Nanobody substitutions against bacterial ribosomal protein uL22

A helical leucine, ringed by four nanobody side chains, marked the site on the bacterial large ribosomal subunit protein uL22. Around it lay more aliphatic residues, a glutamate and a loop carrying an arginine.

Target sequence: MAEVIAKSKYIRISPQKAQEIVLLLRGKTPQEALQVLKNVYKRPARHVAKTIASALANVRSRKLEESNFRFKTLVVEQGPMLKRSRAASMGRAVSVLHRTSHIKVILTDEWDKK

Starting nanobody: QVQLQESGGGLVQAGGSLRLSCTASGRTSSTYWMGWFRQAPGKDREFVAAIFWRLGYPDNAGSVKGRFTISRDNAKNTVYLQMNSLKPEDTAVYYCAANVLGGGTKEDDFDYWGQGTQVTVSS

Predicted starting complex, target first:
Amino acid sequence: MAEVIAKSKYIRISPQKAQEIVLLLRGKTPQEALQVLKNVYKRPARHVAKTIASALANVRSRKLEESNFRFKTLVVEQGPMLKRSRAASMGRAVSVLHRTSHIKVILTDEWDKK
Amino acid sequence: QVQLQESGGGLVQAGGSLRLSCTASGRTSSTYWMGWFRQAPGKDREFVAAIFWRLGYPDNAGSVKGRFTISRDNAKNTVYLQMNSLKPEDTAVYYCAANVLGGGTKEDDFDYWGQGTQVTVSS
Repeated sequence: MAEVIAKSKYIRISPQKAQEIVLLLRGKTPQEALQVLKNVYKRPARHVAKTIASALANVRSRKLEESNFRFKTLVVEQGPMLKRSRAASMGRAVSVLHRTSHIKVILTDEWDKK
Repeated sequence: QVQLQESGGGLVQAGGSLRLSCTASGRTSSTYWMGWFRQAPGKDREFVAAIFWRLGYPDNAGSVKGRFTISRDNAKNTVYLQMNSLKPEDTAVYYCAANVLGGGTKEDDFDYWGQGTQVTVSS
């Protein structure tokens, strides 16, 4: 019995857009999810893929077989808004708020194979 | 509740083409996957193709990859299945299906079904 965890926090992506990526991946193994994400040309897909890859790297570092692991948790949580200044016309700056997201991946080798 | 209406089935010679349409009505904004299954006589219903509605991401069964293309028209709440290079093995009743609770593209993941349209491919 083993679980591995990977998290990506304070990612400057919309939680709603990241949630669409998570929903696309339901029912897939971690390896299948990575293959799907290679063909999804959206910024949130890159961050979700990186977090999944990190979880699989944790499986490898524990010398466990990656093909035996399935998603226990694949979720996106809303993070805080971050303020940024952006140049505007005529030398002015404006304040811009960016949404952030946290991505959490837990993989387990104890899953129902039915 | 979602209602699904198929059209476009028929008789075609091997090597020919058909285009199936499925229009959704009702509470369509909650749809995740929409697509097609088929059932040949004496066989289990099998997945053909589906599209993830919000992202337009297609998923095709290996047996039809390269020959069938799924697409959508968001304004009409309609998915299309373009079937090219048809073979007698493609003869089946084709069912439109949609899910609103999430999940993948397995038969049990789909909540709503059309009545089916017959596709017959003669040799």

All structures and outcomes here were computed, so they are plausible predictions that no measurement has checked. Numbering runs sequentially along each chain and follows no antibody scheme.

The leucine was target Leu24, and the binder met it with Trp33 from CDR1 and Phe52, Leu55 and Tyr57 from CDR2. Each step was made on the baseline, the best design up to that point.

Step 1 combined W33R, R54P and Y57R. Trp33 had rested on target Leu24, Arg54 had formed a salt bridge with target Glu20, and Tyr57 had covered target Leu24, Val36 and Val40. Relative to the baseline, the predicted interaction was far weaker. No reliable pose emerged. Putting two charges on a hydrophobic patch while deleting an ion pair was a likely cause.

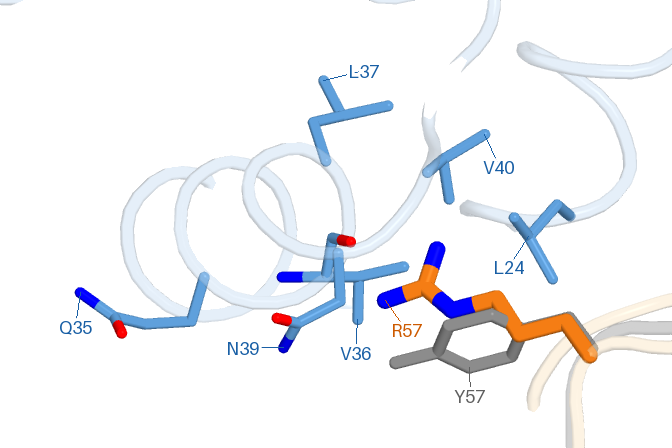
Y57R is overlaid on the earlier pose, with the old side chain gray, the new one orange and target residues, including Leu24, Val36 and Val40, blue. Here and below, any dashes link polar atoms that lie close in one sampled model; the description keeps to bonds found in a majority of the models.

Step 2 made W33G, L55F and Y57R, replacing three of the side chains around target Leu24. After these substitutions, the computed affinity was much lower. The binder could not be placed with confidence. Glycine offers none of tryptophan's surface, and a larger residue at 55 may have fitted poorly, but the effects could not be separated.

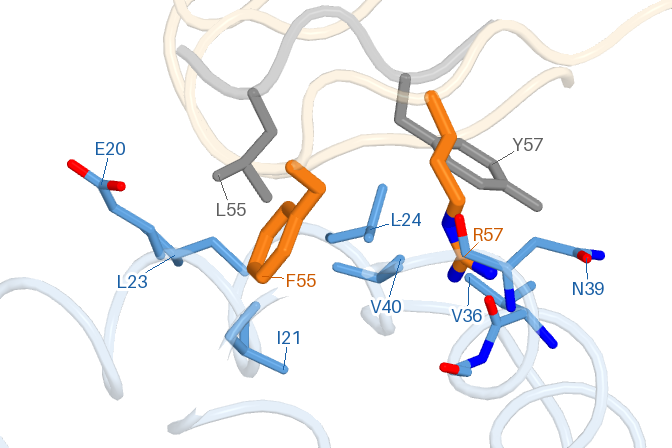
L55F and Y57R are superimposed on the earlier pose near target Ile21, Leu24, Val36 and Val40.

Step 3 introduced Y32D, F52V and L55I. Tyr32 had leaned on target Leu23, Leu55 on target Leu24, and Phe52 on both. The variant was dropped, as it was predicted to bind far worse. Its pose was uncertain. Losing two rings probably uncovered the leucines, and aspartate may have been repelled by target Glu20.

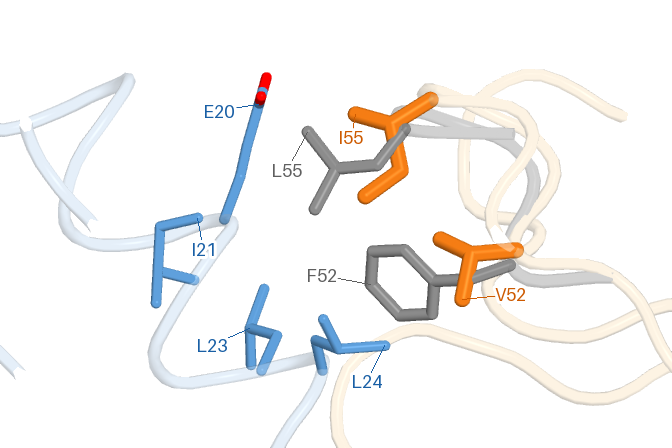
L55I and F52V are laid onto the earlier pose beside target Glu20, Ile21, Leu23 and Leu24.

Step 4 tried L55R alone, changing a CDR2 residue that sat against target Leu24. This made the modelled interaction far weaker than the baseline's, with no dependable pose. Here a single substitution accounted for the loss, probably because this nonpolar spot could not pay for stripping water from a charged guanidinium group.

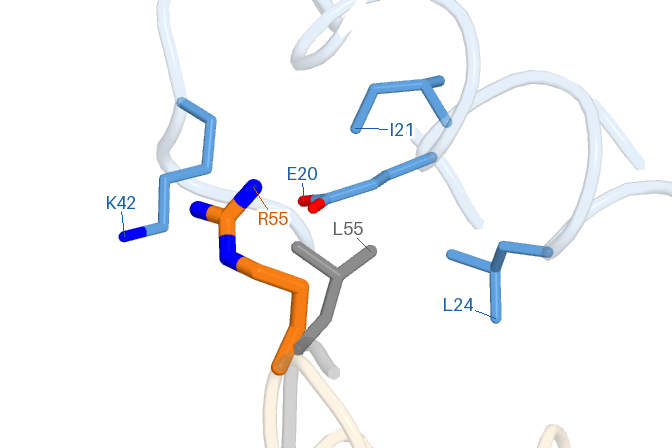
L55R is overlaid on the earlier pose among target Glu20, Ile21, Leu24 and Lys42.

Step 5 altered CDR2 with F52V, R54S and L55P, where the old residues had together touched target Glu20, Leu23 and Leu24. Afterwards the expected affinity was far lower, and the binding geometry was unresolved. Valine and serine likely fell short of the old contacts, while proline may have bent the loop.

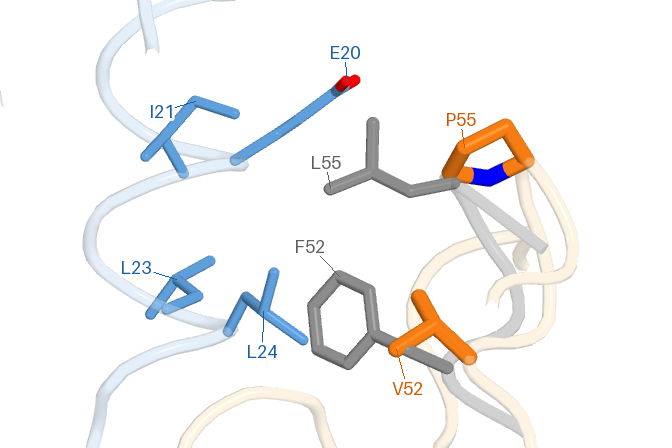
L55P and F52V are shown on the earlier pose with target Glu20, Ile21, Leu23 and Leu24.

Step 6 made G104Q in CDR3, where the glycine had only grazed target Arg26. The variant brought no predicted gain or loss and was not kept. Gln104 lay against target Gly27, and binder Leu55 reached target Ile21. The backbone of binder Leu101 hydrogen-bonded to target Arg26, and that of Gly103 to the backbone of target Leu23. Why these additions yielded nothing was unclear.

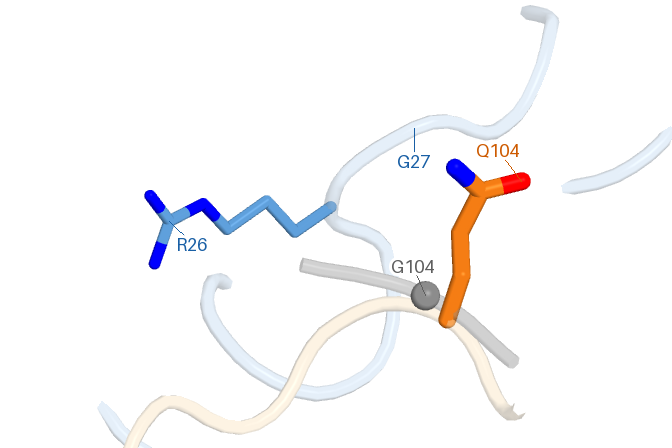
G104Q is shown beside target Arg26 and Gly27.

Step 7 combined P58T, V100T and G104L. Pro58 and Val100 had made no lasting target contact, and Gly104 had brushed target Arg26. Relative to the baseline, the computed interaction was neither stronger nor weaker, so nothing was carried forward. Neither threonine engaged the target steadily, Leu104 met target Gly27, and the new Leu55 and Leu101 contacts of step 6 recurred. Position 104 seemed to have room for polar and nonpolar side chains alike.

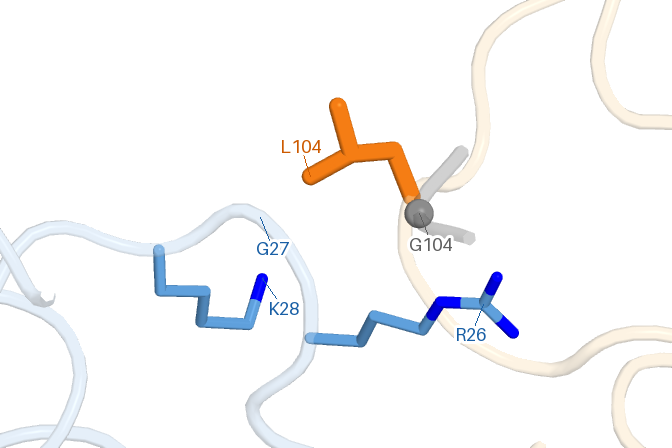
G104L is shown with target Arg26, Gly27 and Lys28.

Step 8 made Y57V, G103Y and G104Y. Tyr57 had spanned target Leu24, Val36 and Val40; both glycines had skimmed target Arg26, and Gly103 also target Leu23. After the change, predicted affinity was much lower, and no trustworthy pose remained. Valine was probably too short for that span, and two tyrosines may have crowded CDR3.

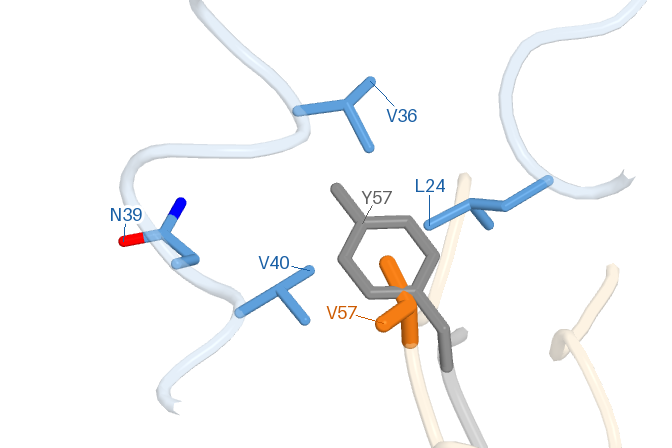
Y57V is shown with target Leu24, Val36, Asn39 and Val40.

Step 9 brought together F52K, Y57L and G103S. The two rings had covered the target's Leu23, Leu24, Val36 and Val40, while Gly103 had made only glancing contact. This variant was discarded, with far worse binding expected. The model found no convincing placement. Lysine against two leucines was a plausible culprit, though it was not tested alone.

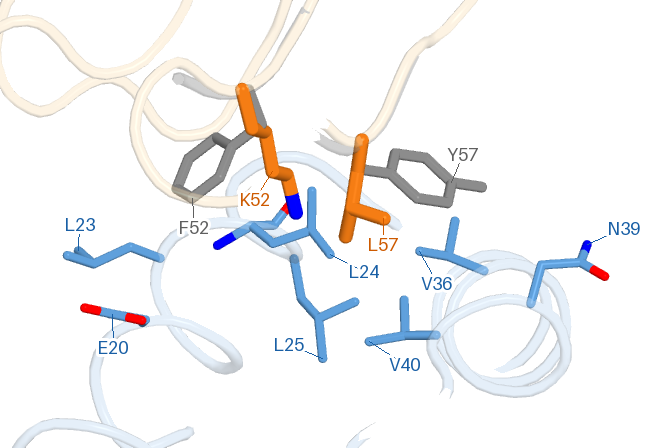
Y57L and F52K are overlaid on the earlier pose near target Leu23, Leu24, Val36 and Val40.

Step 10 made P58I, L101G and G104Q. Pro58 had lacked a steady partner, and Leu101 and Gly104 had lightly touched target Arg26. Compared with the baseline, the predicted interaction was stronger, and all three substitutions were carried forward. The Gly101 backbone hydrogen-bonded to target Arg26, and Gln104 to the backbone of target Gly27, while Ile58 found no steady contact. Binder Gly103 gained a main-chain bond with target Leu23, and Leu55 reached target Ile21.

CDR3 may have settled more comfortably along the target loop. However, G104Q alone had been neutral despite producing most of these contacts, so they did not fully explain the gain, and no single substitution could be credited.

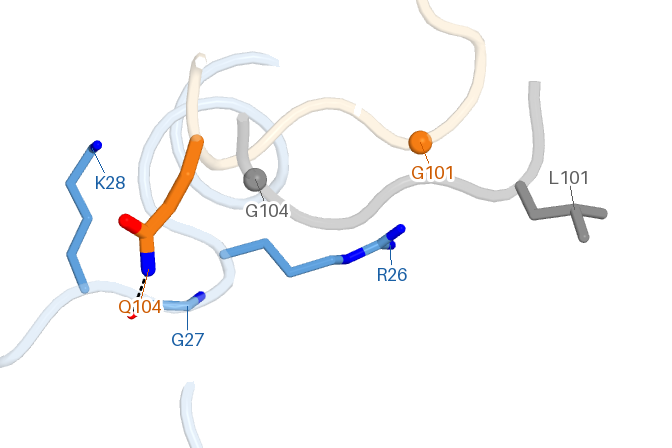
G104Q and L101G are shown beside target Arg26, Gly27 and Lys28.

Step 11 made Y32K in CDR1, where the ring had rested on target Leu23. After this substitution, the modelled affinity was higher, and the variant became the baseline. Lys32 still touched Leu23, and also lay against target Glu20 and formed a salt bridge with it. Lysine likely suited this boundary because its methylene chain could cover the leucine while its amine reached the acid.

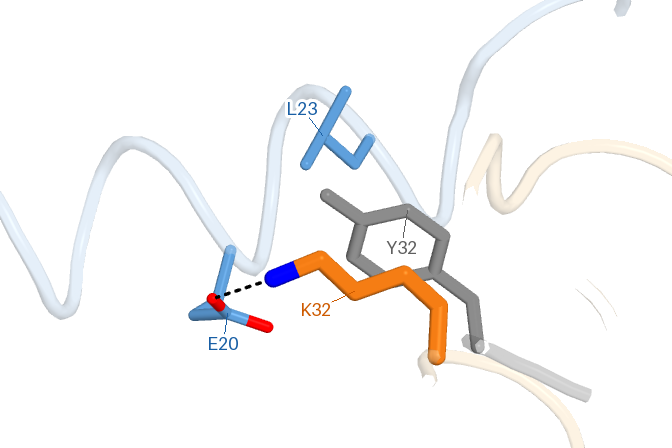
Y32K is shown with target Glu20 and Leu23.

Step 12 combined K32S, F52T and Y57E. Lys32 had held that salt bridge, Phe52 had touched target Glu20, Leu23 and Leu24, and Tyr57 had covered target Leu24, Val36, Asn39 and Val40. The variant was dropped for far worse predicted binding. It had no reliable pose, presumably because small polar residues and a carboxylate replaced both the ion pair and much of the hydrophobic cover.

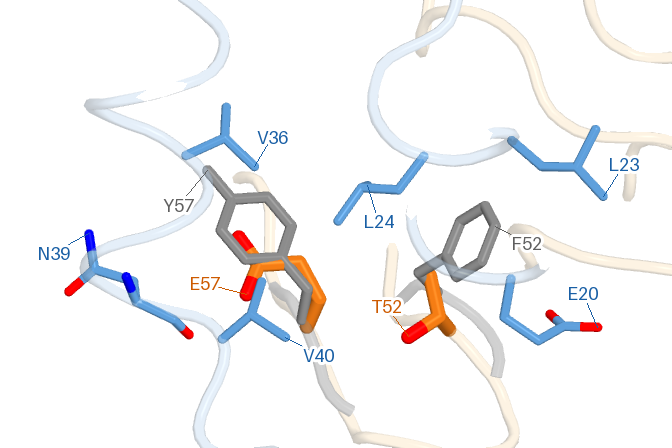
Y57E and F52T are laid onto the earlier pose near target Leu23, Leu24, Val36 and Val40.

Step 13 made R54H, G102P and G103N. In this baseline, Arg54 lay against target Glu20 without a salt bridge, Gly102 grazed target Leu23, and Gly103 bonded to that leucine's backbone. The substitutions made the computed interaction far weaker. Pro102 pressed on target Leu23 and Arg26, but His54 only brushed target Glu20 and Lys42, and Asn103 lost the backbone bond and scarcely reached Arg26. The binder also lost its Lys32 packing and Gly101 hydrogen bond, suggesting that a stiffer CDR3 had shifted the fit.

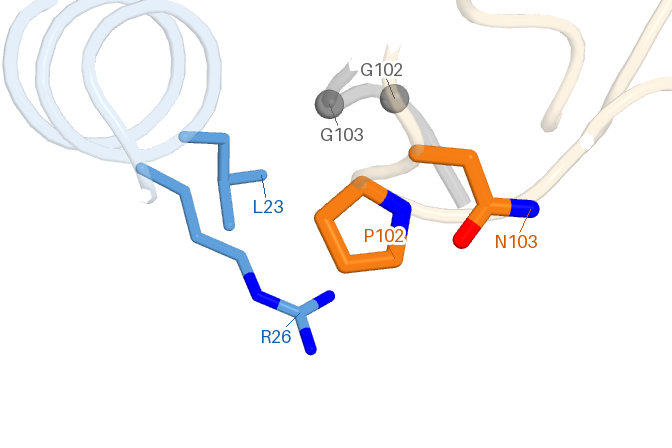
G103N and G102P are shown near target Leu23 and Arg26, with the old binder laid onto the new pose.

Step 14 tried G102N alone, at the glycine that skimmed target Leu23. Afterwards the expected affinity was lower, and the baseline stood. Asn102 rested on target Arg26, and binder Gln104 gained a hydrogen bond to the backbone of target Leu24. Yet Lys32 no longer packed against target Glu20 and Leu23, and Gly101 lost its bond to Arg26. Making room for a side chain apparently cost more than it returned.

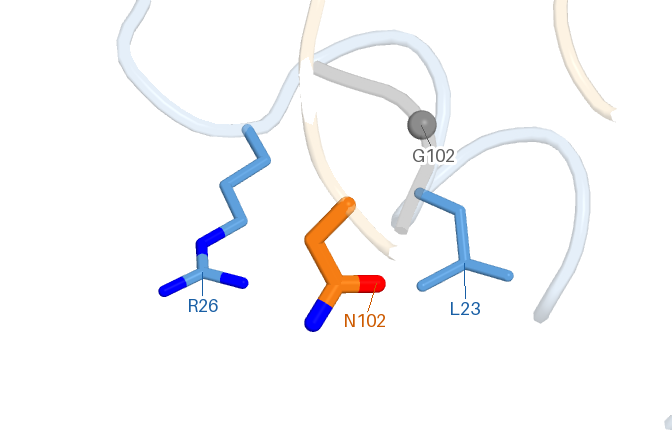
G102N is shown with target Leu23 and Arg26.

Step 15 introduced W33Y, L55G and Y57D. All three old residues had touched target Leu24, with Leu55 also meeting target Glu20 and Ile21, and Tyr57 target Val36, Asn39 and Val40. The variant was set aside, modelled as binding far worse. Its placement was uncertain. Shrinking three side chains and adding a charge probably dismantled the enclosure around Leu24.

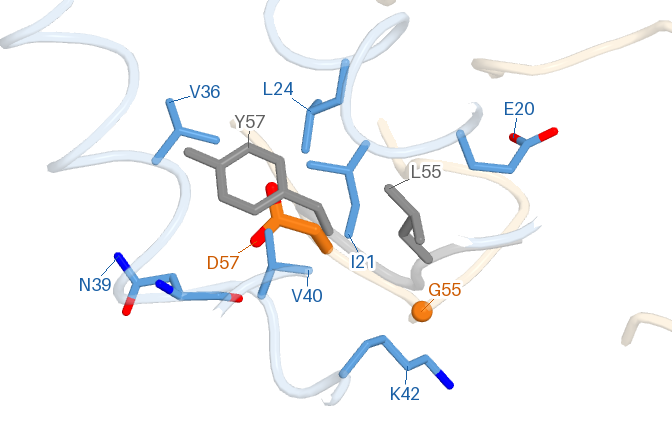
Y57D and L55G are overlaid on the earlier pose near target Ile21, Leu24, Val36 and Val40.

Step 16 made G101N, where the glycine backbone had bonded to target Arg26. Relative to the baseline, the predicted interaction was about as strong, and glycine stayed. Asn101 made the same bond. A contact through the main chain likely depended little on the side chain here.

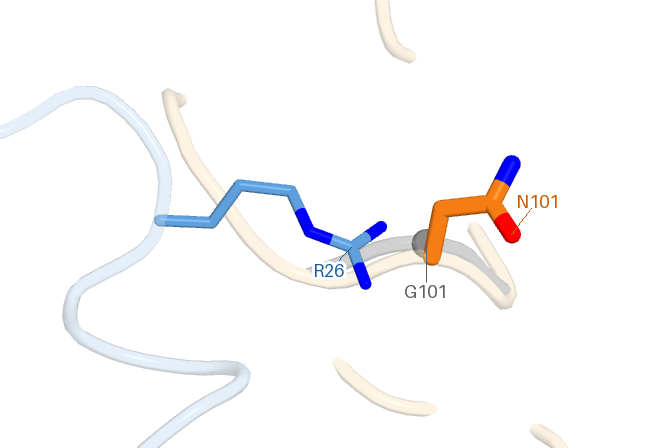
G101N is shown beside target Arg26.

Step 17 made G103A, at the glycine paired backbone to backbone with target Leu23. After the addition of this one methyl group, the computed affinity was far lower. Ala103 touched target Leu23 and Arg26 but lacked the hydrogen bond. The bonds from binder Gly101 and Gln104 vanished too, as did the packing of Lys32 against target Glu20. The methyl probably held CDR3 away from the target backbone, or disfavored a conformation open to glycine.

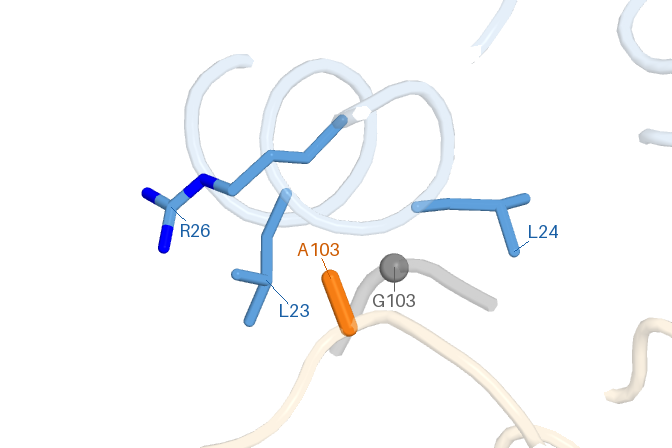
G103A is shown with target Leu23, Leu24 and Arg26.

The best design was the one from step 11, carrying Y32K, P58I, L101G and G104Q. It was predicted to bind far better than the starting nanobody, through a confidently modelled interface.

Final nanobody: QVQLQESGGGLVQAGGSLRLSCTASGRTSSTKWMGWFRQAPGKDREFVAAIFWRLGYIDNAGSVKGRFTISRDNAKNTVYLQMNSLKPEDTAVYYCAANVGGGQTKEDDFDYWGQGTQVTVSS

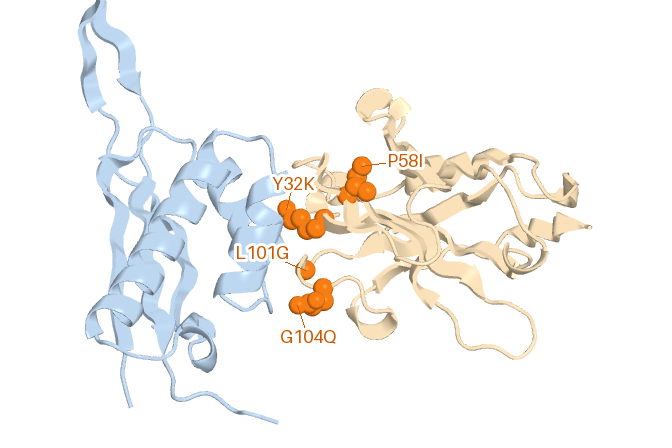
The whole final complex is shown with the target pale blue, the binder pale orange and the side chains that differ from the start as orange spheres.

The predictions favored a hydrophobic enclosure of target Leu24 by binder Trp33, Phe52, Leu55 and Tyr57. Every variant that altered this group fared far worse, although only Leu55 was changed alone. At the edge, they favored lysine at binder position 32, long enough to cover target Leu23 and charged to pair with target Glu20, with binder Arg54 alongside.

In CDR3, they favored hydrogen bonds from binder positions 101, 103 and 104 to target Arg26, Leu23 and Gly27, respectively. Position 101 accepted glycine or asparagine, and glutamine supplied the bond at 104. On this evidence, the things to avoid are charged or smaller residues around target Leu24 and side chains in place of binder Gly102 and especially Gly103.